# Designing an antibody against a Frankia heme-binding protein

The target is a heme-binding protein from Frankia.

Target sequence: MTVSLEDARRIIAAGERYAIHLGQPVNLAVVDHAGILVAHVRMDNARLGTVDISVDRACAARASALPSRLVNHTGGELGGGEPGDDGWFRPSSAAGSGLTGAVPLWRNGLIVGAVGVSGGPTPHDEAIARAAAAAY

Starting antibody Fv, with VH and VL each numbered sequentially: VH: EVQLEESGPELVKPGASVKISCKASGYTSTADLSNWLRQKPGQGLEWIGWVLQDLTYYNEKFKDKATLTADTSSSIVYMHLSSLTSDDNAVYFCTRIPPTDDNTYWGEGTLLTVSS VL: DILMTQTPLSLPVSLGDQASISCRSSQSSLYSNGDYSIEWYLQKPGQSPTLLIYKASNRASGVPDRFSGSGSGTDFTLKISRVEAEDLGVYYCFQKGPGQKTFGAGTKLEVK

Predicted complex (target, then binder):
């Protein structure tokens, strides 16, 4: 189960609307459950050098949300981040500052992808990512 | 139909604190962008800040005056105002922008009166 | 902070006249798609503000076509082609660029 292109377009459209409401042009990227890019949008006048950051943030958010059995081959601790009530680790950045500029996408308790945002102050990037993910 | 319900008028003494609420109904969302604004009697509008879930961003003028929070399970956002003086006499508006809607919704305003 | 300077602060008109309100920002408020982050609001007495124009020139849903917004760079204008009684009130420009968001001081549109 993974995020479709149709879903990715809806996610990105919602993110662009919030970027406009916040007055902050950004790059938005959606990756699938395997961390492979599905869609990317660069808003006009987005700060140079933030294309790759938006993709990297999406990949990092997906990687931090991987279930424990994907890392369970040599007895290492379950994924990155801190344990949650549902038995999954939360990303370390979410537990600390809570501001990563990216949000994993879930369906039926399973990771299906992630959205990453870059271009503005970190609180703006994070708000845009959360709004984009809420449209999934 | 989408509606925003702000808490009713407040009359408080100088130095007190108040918590103003804004409840949304007619849709469900956990990631609304909510803004607070104020309008002093006979004056224009000032933006106070925004809240989305646990994220906040403040006008520097209000950083030490206002604290914004959200309860996404109940669709209520709050603004706590501290150390009130007569300079805080105003109508306080909330606005909300759902992630799936192009509209901005406005509350009717909450009158705050700080009397000596 | 970005300052929004509205002129005039008071605009007396006769009904049926054209009205024009100016707003100047201290910095450009350009969105990524080339649109501006400028909005215009009308506040009637005792009411919440209502959106008239977004992105400098787009009419909000339900707004009559006698309202138009224009401008570029730092200078923006709201025009009302034929003022009606329901148009009376205070008009605000608003910039919602990154970081701080600011309103102009308002323009009171009133009958001569």
């Amino acid at each position: 189960m993974t995020v479709s292109l149709e879903d990715a377009r809806r996610i990105i459209a919602a993110g662009e609307r919030y970027a406009i409401h916040l007055g902050q042009p950004v790059n938005l990227a959606v990756v699938d459950h395997a961390g492979i890019l599905v869609a990317h949008v660069r808003m006009d006048n987005a700060r140079l050098g933030t294309v790759d950051i938006s993709v990297d943030r999406a990949c990092a958010a997906r990687a931090s949300a991987l279930p424990s059995r994907l890392v369970n081959h040599t007895g290492g601790e379950l994924g990155g981040g801190e344990p949650g009530d549902d038995g999954w680790f939360r990303p370390s950045s979410a537990a600390g500052s809570g501001l990563t500029g990216a949000v994993p996408l879930w369906r039926n308790g399973l990771i299906v992808g992630a959205v990453g945002v870059s271009g503005g102050p970190t609180p703006h990037d994070e708000a845009i990512a959360r709004a984009a993910a809420a449209a999934y | 139909e989408v509606q925003l319900e702000e808490s009713g008028p407040e009359l408080v003494k100088p130095g007190a604190s108040v918590k103003i609420s804004c409840k949304a109904s007619g849709y469900t969302s956990t990631a609304d962008l909510s803004n607070w604004l104020r309008q002093k009697p006979g004056q224009g509008l000032e933006w106070i800040g925004w809240v989305l879930q646990d994220l906040t961003y403040y006008n520097e003028k209000f950083k030490d005056k206002a604290t914004l929070t959200a309860d996404t399970s109940s669709s209520i956002v709050y603004m706590h105002l501290s150390s009130l003086t007569s300079d805080d006499n105003a109508v306080y508006f909330c606005t909300r922008i759902p992630p799936t809607d192009d509209n901005t919704y406005w509350g009717e305003g909450t009158l705050l009166t700080v009397s000596s | 902070d970005i300052l929004m300077t509205q002129t005039p602060l008071s605009l007396p008109v006769s009904l049926g006249d054209q009205a024009s309100i100016s707003c100047r920002s201290s910095q450009s408020s350009l969105y990524s798609n080339g649109d501006y982050s400028i909005e215009w609001y009308l506040q009637k007495p005792g009411q919440s503000p209502t959106l008239l124009i977004y992105k400098a020139s787009n009419r909000a849903s339900g707004v009559p076509d006698r309202f138009s917004g224009s401008g570029s760079g730092t200078d923006f204008t709201l025009k009302i082609s034929r003022v009606e009684a329901e148009d009376l009130g205070v008009y605000y420009c608003f910039q919602k660029g990154p970081g701080q968001k600011t309103f102009g001081a308002g323009t009171k549109l009133e009958v001569k």

Every structure and binding outcome here comes from computation, with no experimental measurement behind it.

## 1. VL L30->P/Y31->F

In CDR-L1, VL L30 and Y31 only graze target N45, and the tyrosine also brushes target G23. Would this pair be a step backward?

No, it is a predicted step forward and becomes the running best. VL P30 rests on target P25 and makes a backbone hydrogen bond to N45, while VL F31 nestles against target I20, G23, Q24 and P25. Proline may stiffen the loop, and phenylalanine has no hydroxyl to bury, though either could drive the gain.

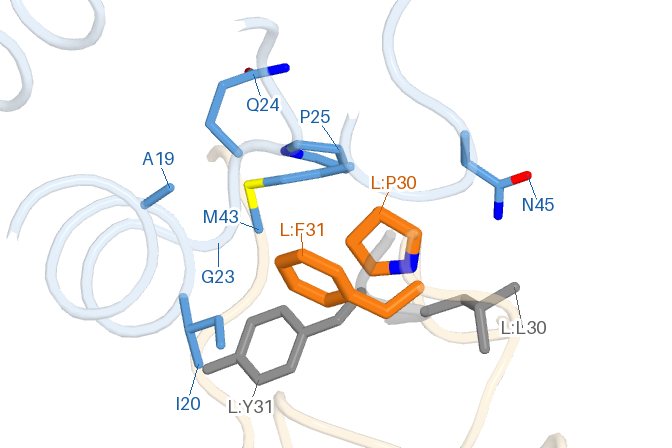
VL L30->P/Y31->F, with old side chains gray, new ones orange, and target residues including I20, P25 and N45 blue. Dashes in these pictures mark polar contacts in a single prediction; a bond that most other predictions lack is treated as absent in the text.

## 2. VH T104->V / VL I38->L

VH T104, in CDR-H3, skims target H21, while VL I38, in CDR-L1, has no lasting target contact. Are these substitutions likely to harm binding?

No, they are predicted to help, and both carry forward. Their own contacts stay the same, but VL P30 now reaches target G23. The contacts offer little explanation, so the effect may be indirect.

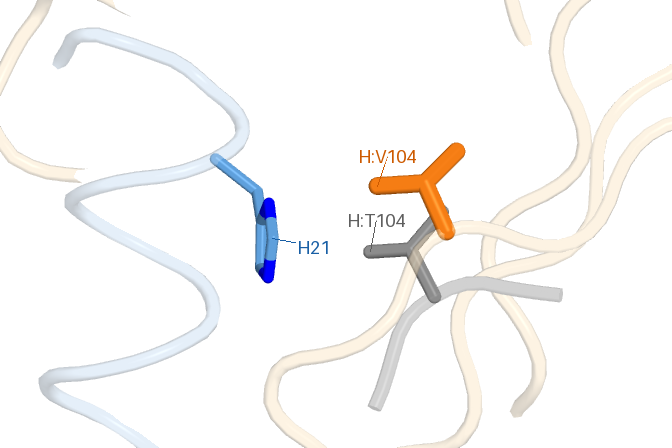
VH T104->V beside target H21.

## 3. VH L33->D/Y57->R/D102->P / VL K101->R

VH L33, in CDR-H1, lies against target Y18 and L22, with a backbone hydrogen bond to Y18. VH Y57 leans on target H124, VH D102 grazes target R17, and VL K101 brushes target H21 and L22. Would I regret ordering this mutant?

Probably: predicted binding is far worse, and no reliable pose emerges. Burying aspartate in a hydrophobic spot is a plausible cause, but four simultaneous substitutions prevent a firm diagnosis.

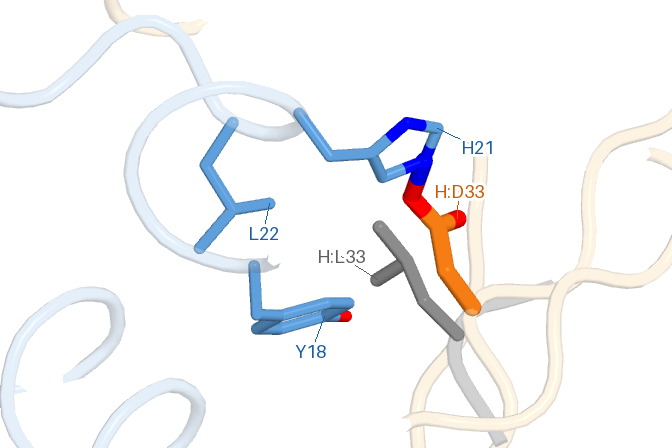
VH L33->D with target Y18, H21 and L22.

## 4. VH A31->S/D54->S/L55->G / VL F31->A

VH A31 makes a backbone hydrogen bond to target Y18. In CDR-H2, VH D54 forms a salt bridge with target R130, and VH L55 contacts target L99, E126, A127 and R130. VL F31 covers target I20, G23, Q24, P25 and M43. Would this set the binder back?

Yes, modelled binding worsens sharply, with no dependable placement on the target. Removing a charge partner and two large hydrophobic side chains probably leaves too little to hold on with.

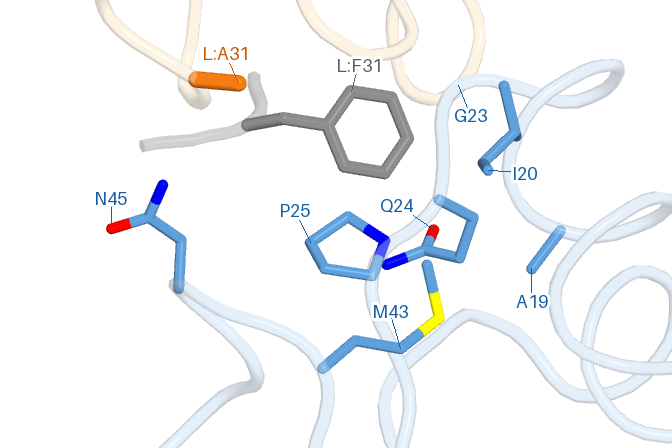
VL F31->A amid target residues including I20, Q24, P25 and M43.

## 5. VH D101->E / VL P98->L

VH D101, in CDR-H3, lightly touches target R17, and VL P98, in CDR-L3, has a backbone hydrogen bond to target H124. Is the pair likely to be harmful?

Yes, binding is predicted to suffer. VH E101 only brushes target R17 and H21, while the backbone of VL L98 bonds to that of target G23 instead. Losing proline's constraint may reshape CDR-L3.

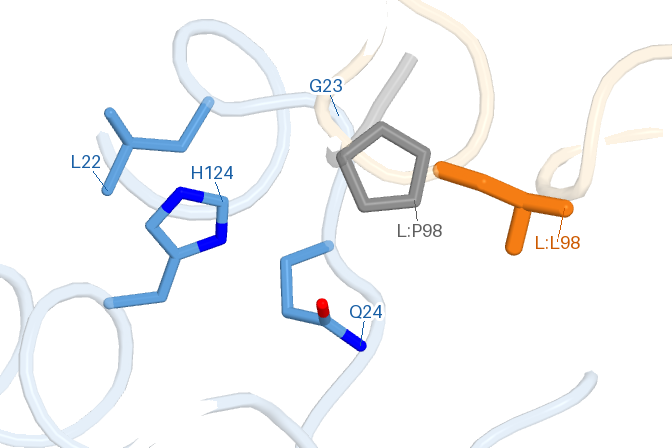
VL P98->L with target L22, G23, Q24 and H124.

## 6. VH W50->M / VL S32->T

VH W50, in CDR-H2, spans target L22, P123, H124 and A127. VL S32, in CDR-L1, hydrogen-bonds to target D44. Is this an order I'd regret?

Probably, since computed binding gets much worse. VH M50 keeps only target L22, and VL T32 merely skims target D44 and N45. VL P30 also loses target G23, and VL P98 its bond to target H124. A slender methionine likely cannot replace tryptophan's broad ring.

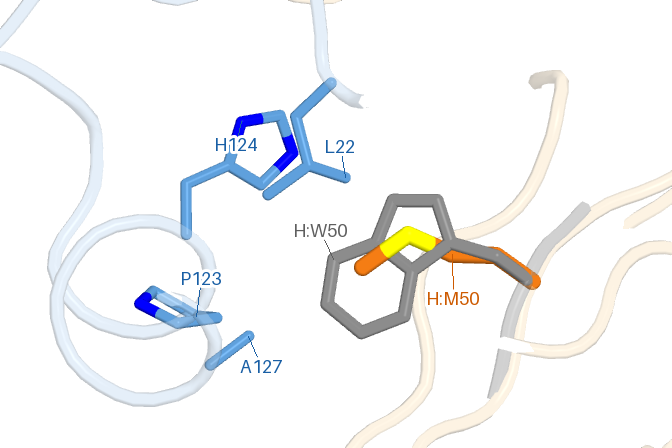
VH W50->M with target L22, P123, H124 and A127.

## 7. VH L33->F/P99->E

VH L33 sits against target Y18 and L22. VH P99, in CDR-H3, contacts target Y18, A131 and A134 and makes a backbone hydrogen bond to R17. Would changing both be a step backward?

Yes, a large one in the prediction, which settles on no trustworthy pose. Phenylalanine may crowd target Y18, and glutamate brings charge to a largely nonpolar patch.

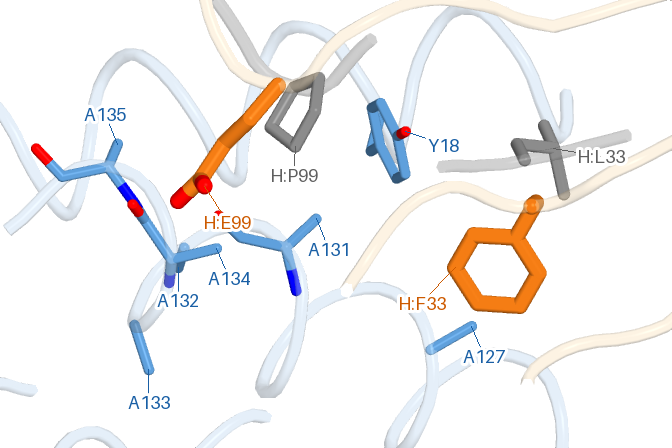
VH L33->F/P99->E laid onto the earlier design's pose, with target residues including Y18, A131 and A134.

## 8. VH D101->E / VL S32->G

VH D101 just reaches target R17, and VL S32 hydrogen-bonds to target D44. Is this combination likely to hurt binding?

No, it is predicted to be beneficial and becomes the running best. VH E101 gains a backbone hydrogen bond to target R17, VL G32 only grazes target N45, and VL K101 settles against target L22. Glycine may let CDR-L1 relax. Mutant 5 shares the glutamate, which points to VL P98->L as the likelier problem there.

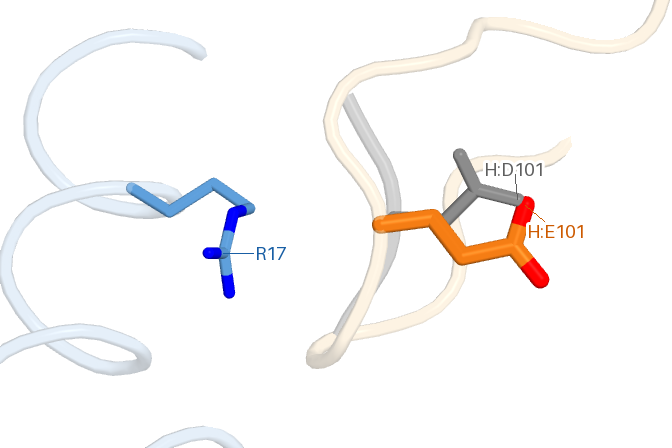
VH D101->E beside target R17.

## 9. VL K55->M/P98->T

VL K55, in CDR-L2, brushes target I20, and VL P98 rests on target G23. Would I be sorry to order these?

Probably, as expected binding falls steeply. VL M55 does press against target I20, but VL T98 has no stable contact. Despite gains elsewhere, VL P30 loses target G23, VL F31 loses target I20, and VH T100 loses target A135. Removing the proline may again unsettle the fit.

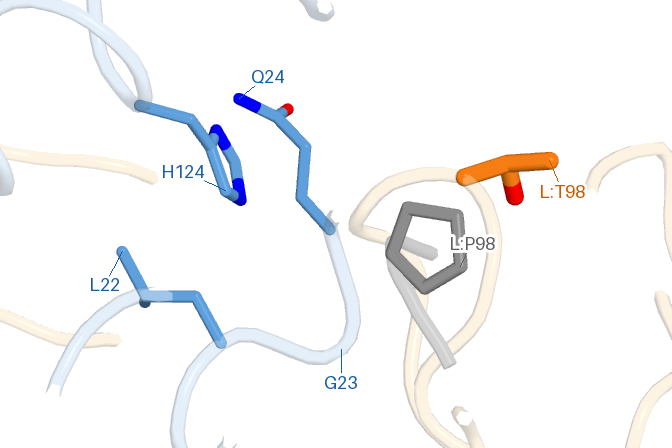
VL P98->T with target L22, G23, Q24 and H124.

## 10. VH L33->I/P99->G

Both old residues touch target Y18, with VH L33 also meeting target L22 and VH P99 meeting target R17 and A131. Would this mutant lose ground?

Yes, predicted binding is far worse. VH I33 keeps its packing but loses the backbone bond to target Y18. VH G99 makes backbone bonds to target R17 and Y18 but gives up proline's packing, and VH L52, T100 and E101 also lose contacts. New hydrogen bonds apparently cannot replace a snug fit here.

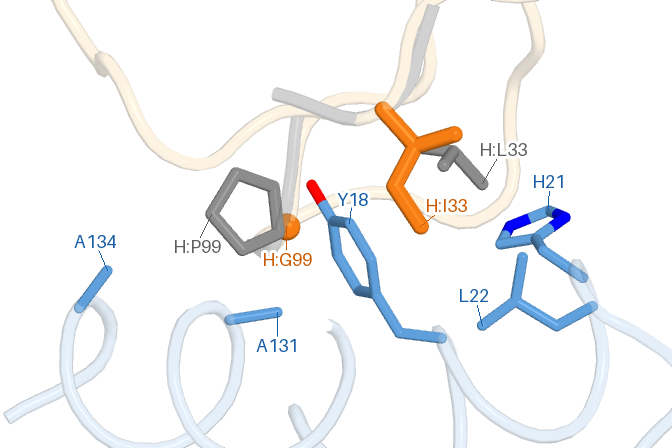
VH L33->I/P99->G with target Y18, H21, L22, A131 and A134.

## 11. VH L55->T/P98->D

VH L55 lies along target E126, A127 and R130, while VH P98, in CDR-H3, grazes target Y18. Are these substitutions likely to do harm?

Yes, considerable harm is predicted. VH T55 shifts to target P123, and VH D98 makes no persistent contact. VH L52 loses target Y18 and R130, and VH I97 its backbone bond to target Y18. Both more polar replacements could disturb the fit against the target's helices.

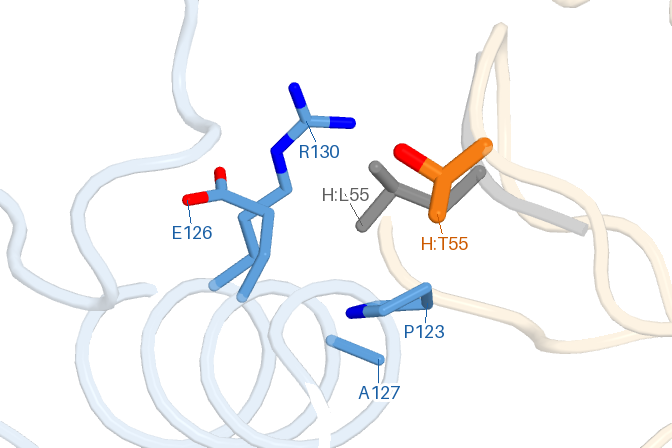
VH L55->T with target P123, E126, A127 and R130.

## 12. VL F31->R/P98->L

VL F31 covers the patch around target I20, P25 and M43, and VL P98 touches target G23. Would I regret this order?

Probably, because modelled binding is much weaker. VL R31 ends up near target R47, VL L98 has no steady contact, and VL P30 loses its hold on target G23 and N45. Trading aromatic packing for charge repulsion likely compounds the loss of proline.

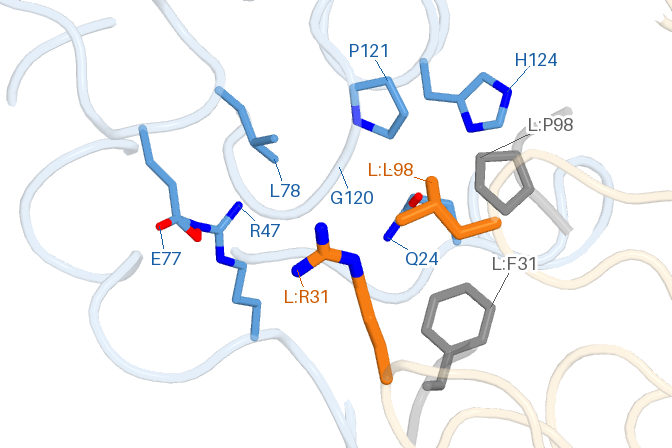
VL F31->R/P98->L, with the old binder laid onto the new pose, near target residues including Q24, R47 and H124.

## 13. VH Y57->F / VL S37->G

VH Y57, in CDR-H2, leans on target P123 and H124, and VL S37, in CDR-L1, skims target I20. Would this pair be a step backward?

Yes, predicted binding worsens. VH F57 keeps only target H124, and VL P30 loses target G23, although VH P99 and VL P98 gain contacts. Either the missing hydroxyl or a looser CDR-L1 could be responsible.

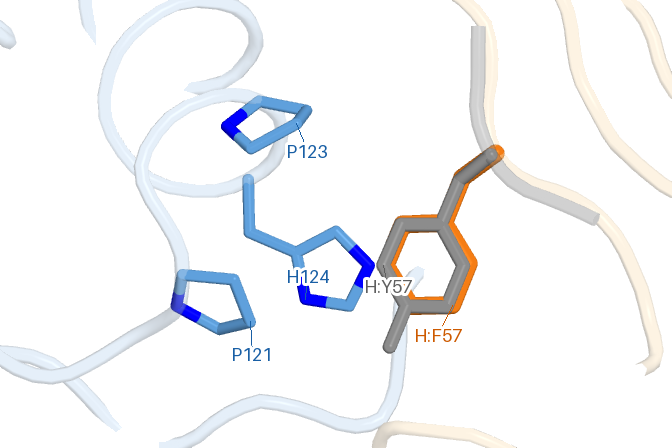
VH Y57->F with target P121, P123 and H124.

## 14. VH D54->E/Y57->G/V104->T / VL Y36->N

VH D54 pairs with target R130, VH Y57 contacts target P123 and H124, and VH V104 brushes target H21. VL Y36, in CDR-L1, rests on target I20. Is changing all four likely to be harmful?

No, a benefit is predicted, making this the running best. VH E54 keeps the salt bridge, VH G57 loses steady contact, and VH T104 and VL N36 touch the target only lightly. VL G34 gains a backbone bond to target D44, and VL D35 and S37 close on target I20, though VL K101 loses a bond to target L22. Shedding two bulky rings may let the loops reseat, but no substitution can claim the credit alone.

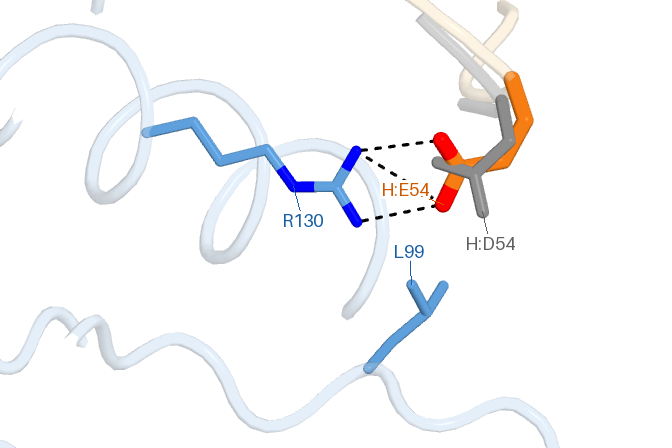
VH D54->E with target L99 and R130.

## The resulting design

Mutant 14 is the overall best, predicted to bind far better than the start. It carries VH D54->E/Y57->G/D101->E and VL L30->P/Y31->F/S32->G/Y36->N/I38->L, with VH 104 back to threonine.

Final sequence: VH: EVQLEESGPELVKPGASVKISCKASGYTSTADLSNWLRQKPGQGLEWIGWVLQELTGYNEKFKDKATLTADTSSSIVYMHLSSLTSDDNAVYFCTRIPPTEDNTYWGEGTLLTVSS VL: DILMTQTPLSLPVSLGDQASISCRSSQSSPFGNGDNSLEWYLQKPGQSPTLLIYKASNRASGVPDRFSGSGSGTDFTLKISRVEAEDLGVYYCFQKGPGQKTFGAGTKLEVK

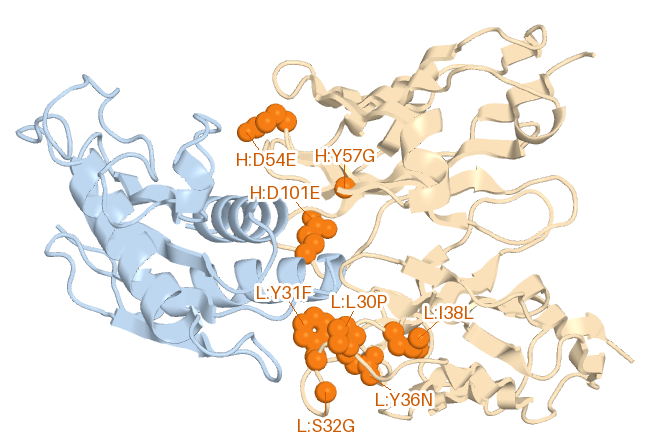
The whole final complex, with the target pale blue, the binder pale orange, and side chains that differ from the start as orange spheres.

## What this target wants

The predictions favor close hydrophobic packing around target Y18 and L22 and along the neighboring helix, supplied by VH L33, W50, L52, L55 and P99. Backbone hydrogen bonds secure target R17 and Y18, while acidic VH E54 and D102 pair with target R130 and R17, respectively. Around target G23, the favored partners are an aromatic ring at VL 31 and prolines at VL 30 and 98. The tyrosines at VH 57 and VL 36 appear dispensable, at least in combination.

Because every mutant combines substitutions, these preferences remain inferences. The predictions argue against replacing VH L33 even with isoleucine, shrinking VH W50, VH L55 or VL F31, removing the prolines at VH 99 or VL 98, and putting charge into the hydrophobic contacts.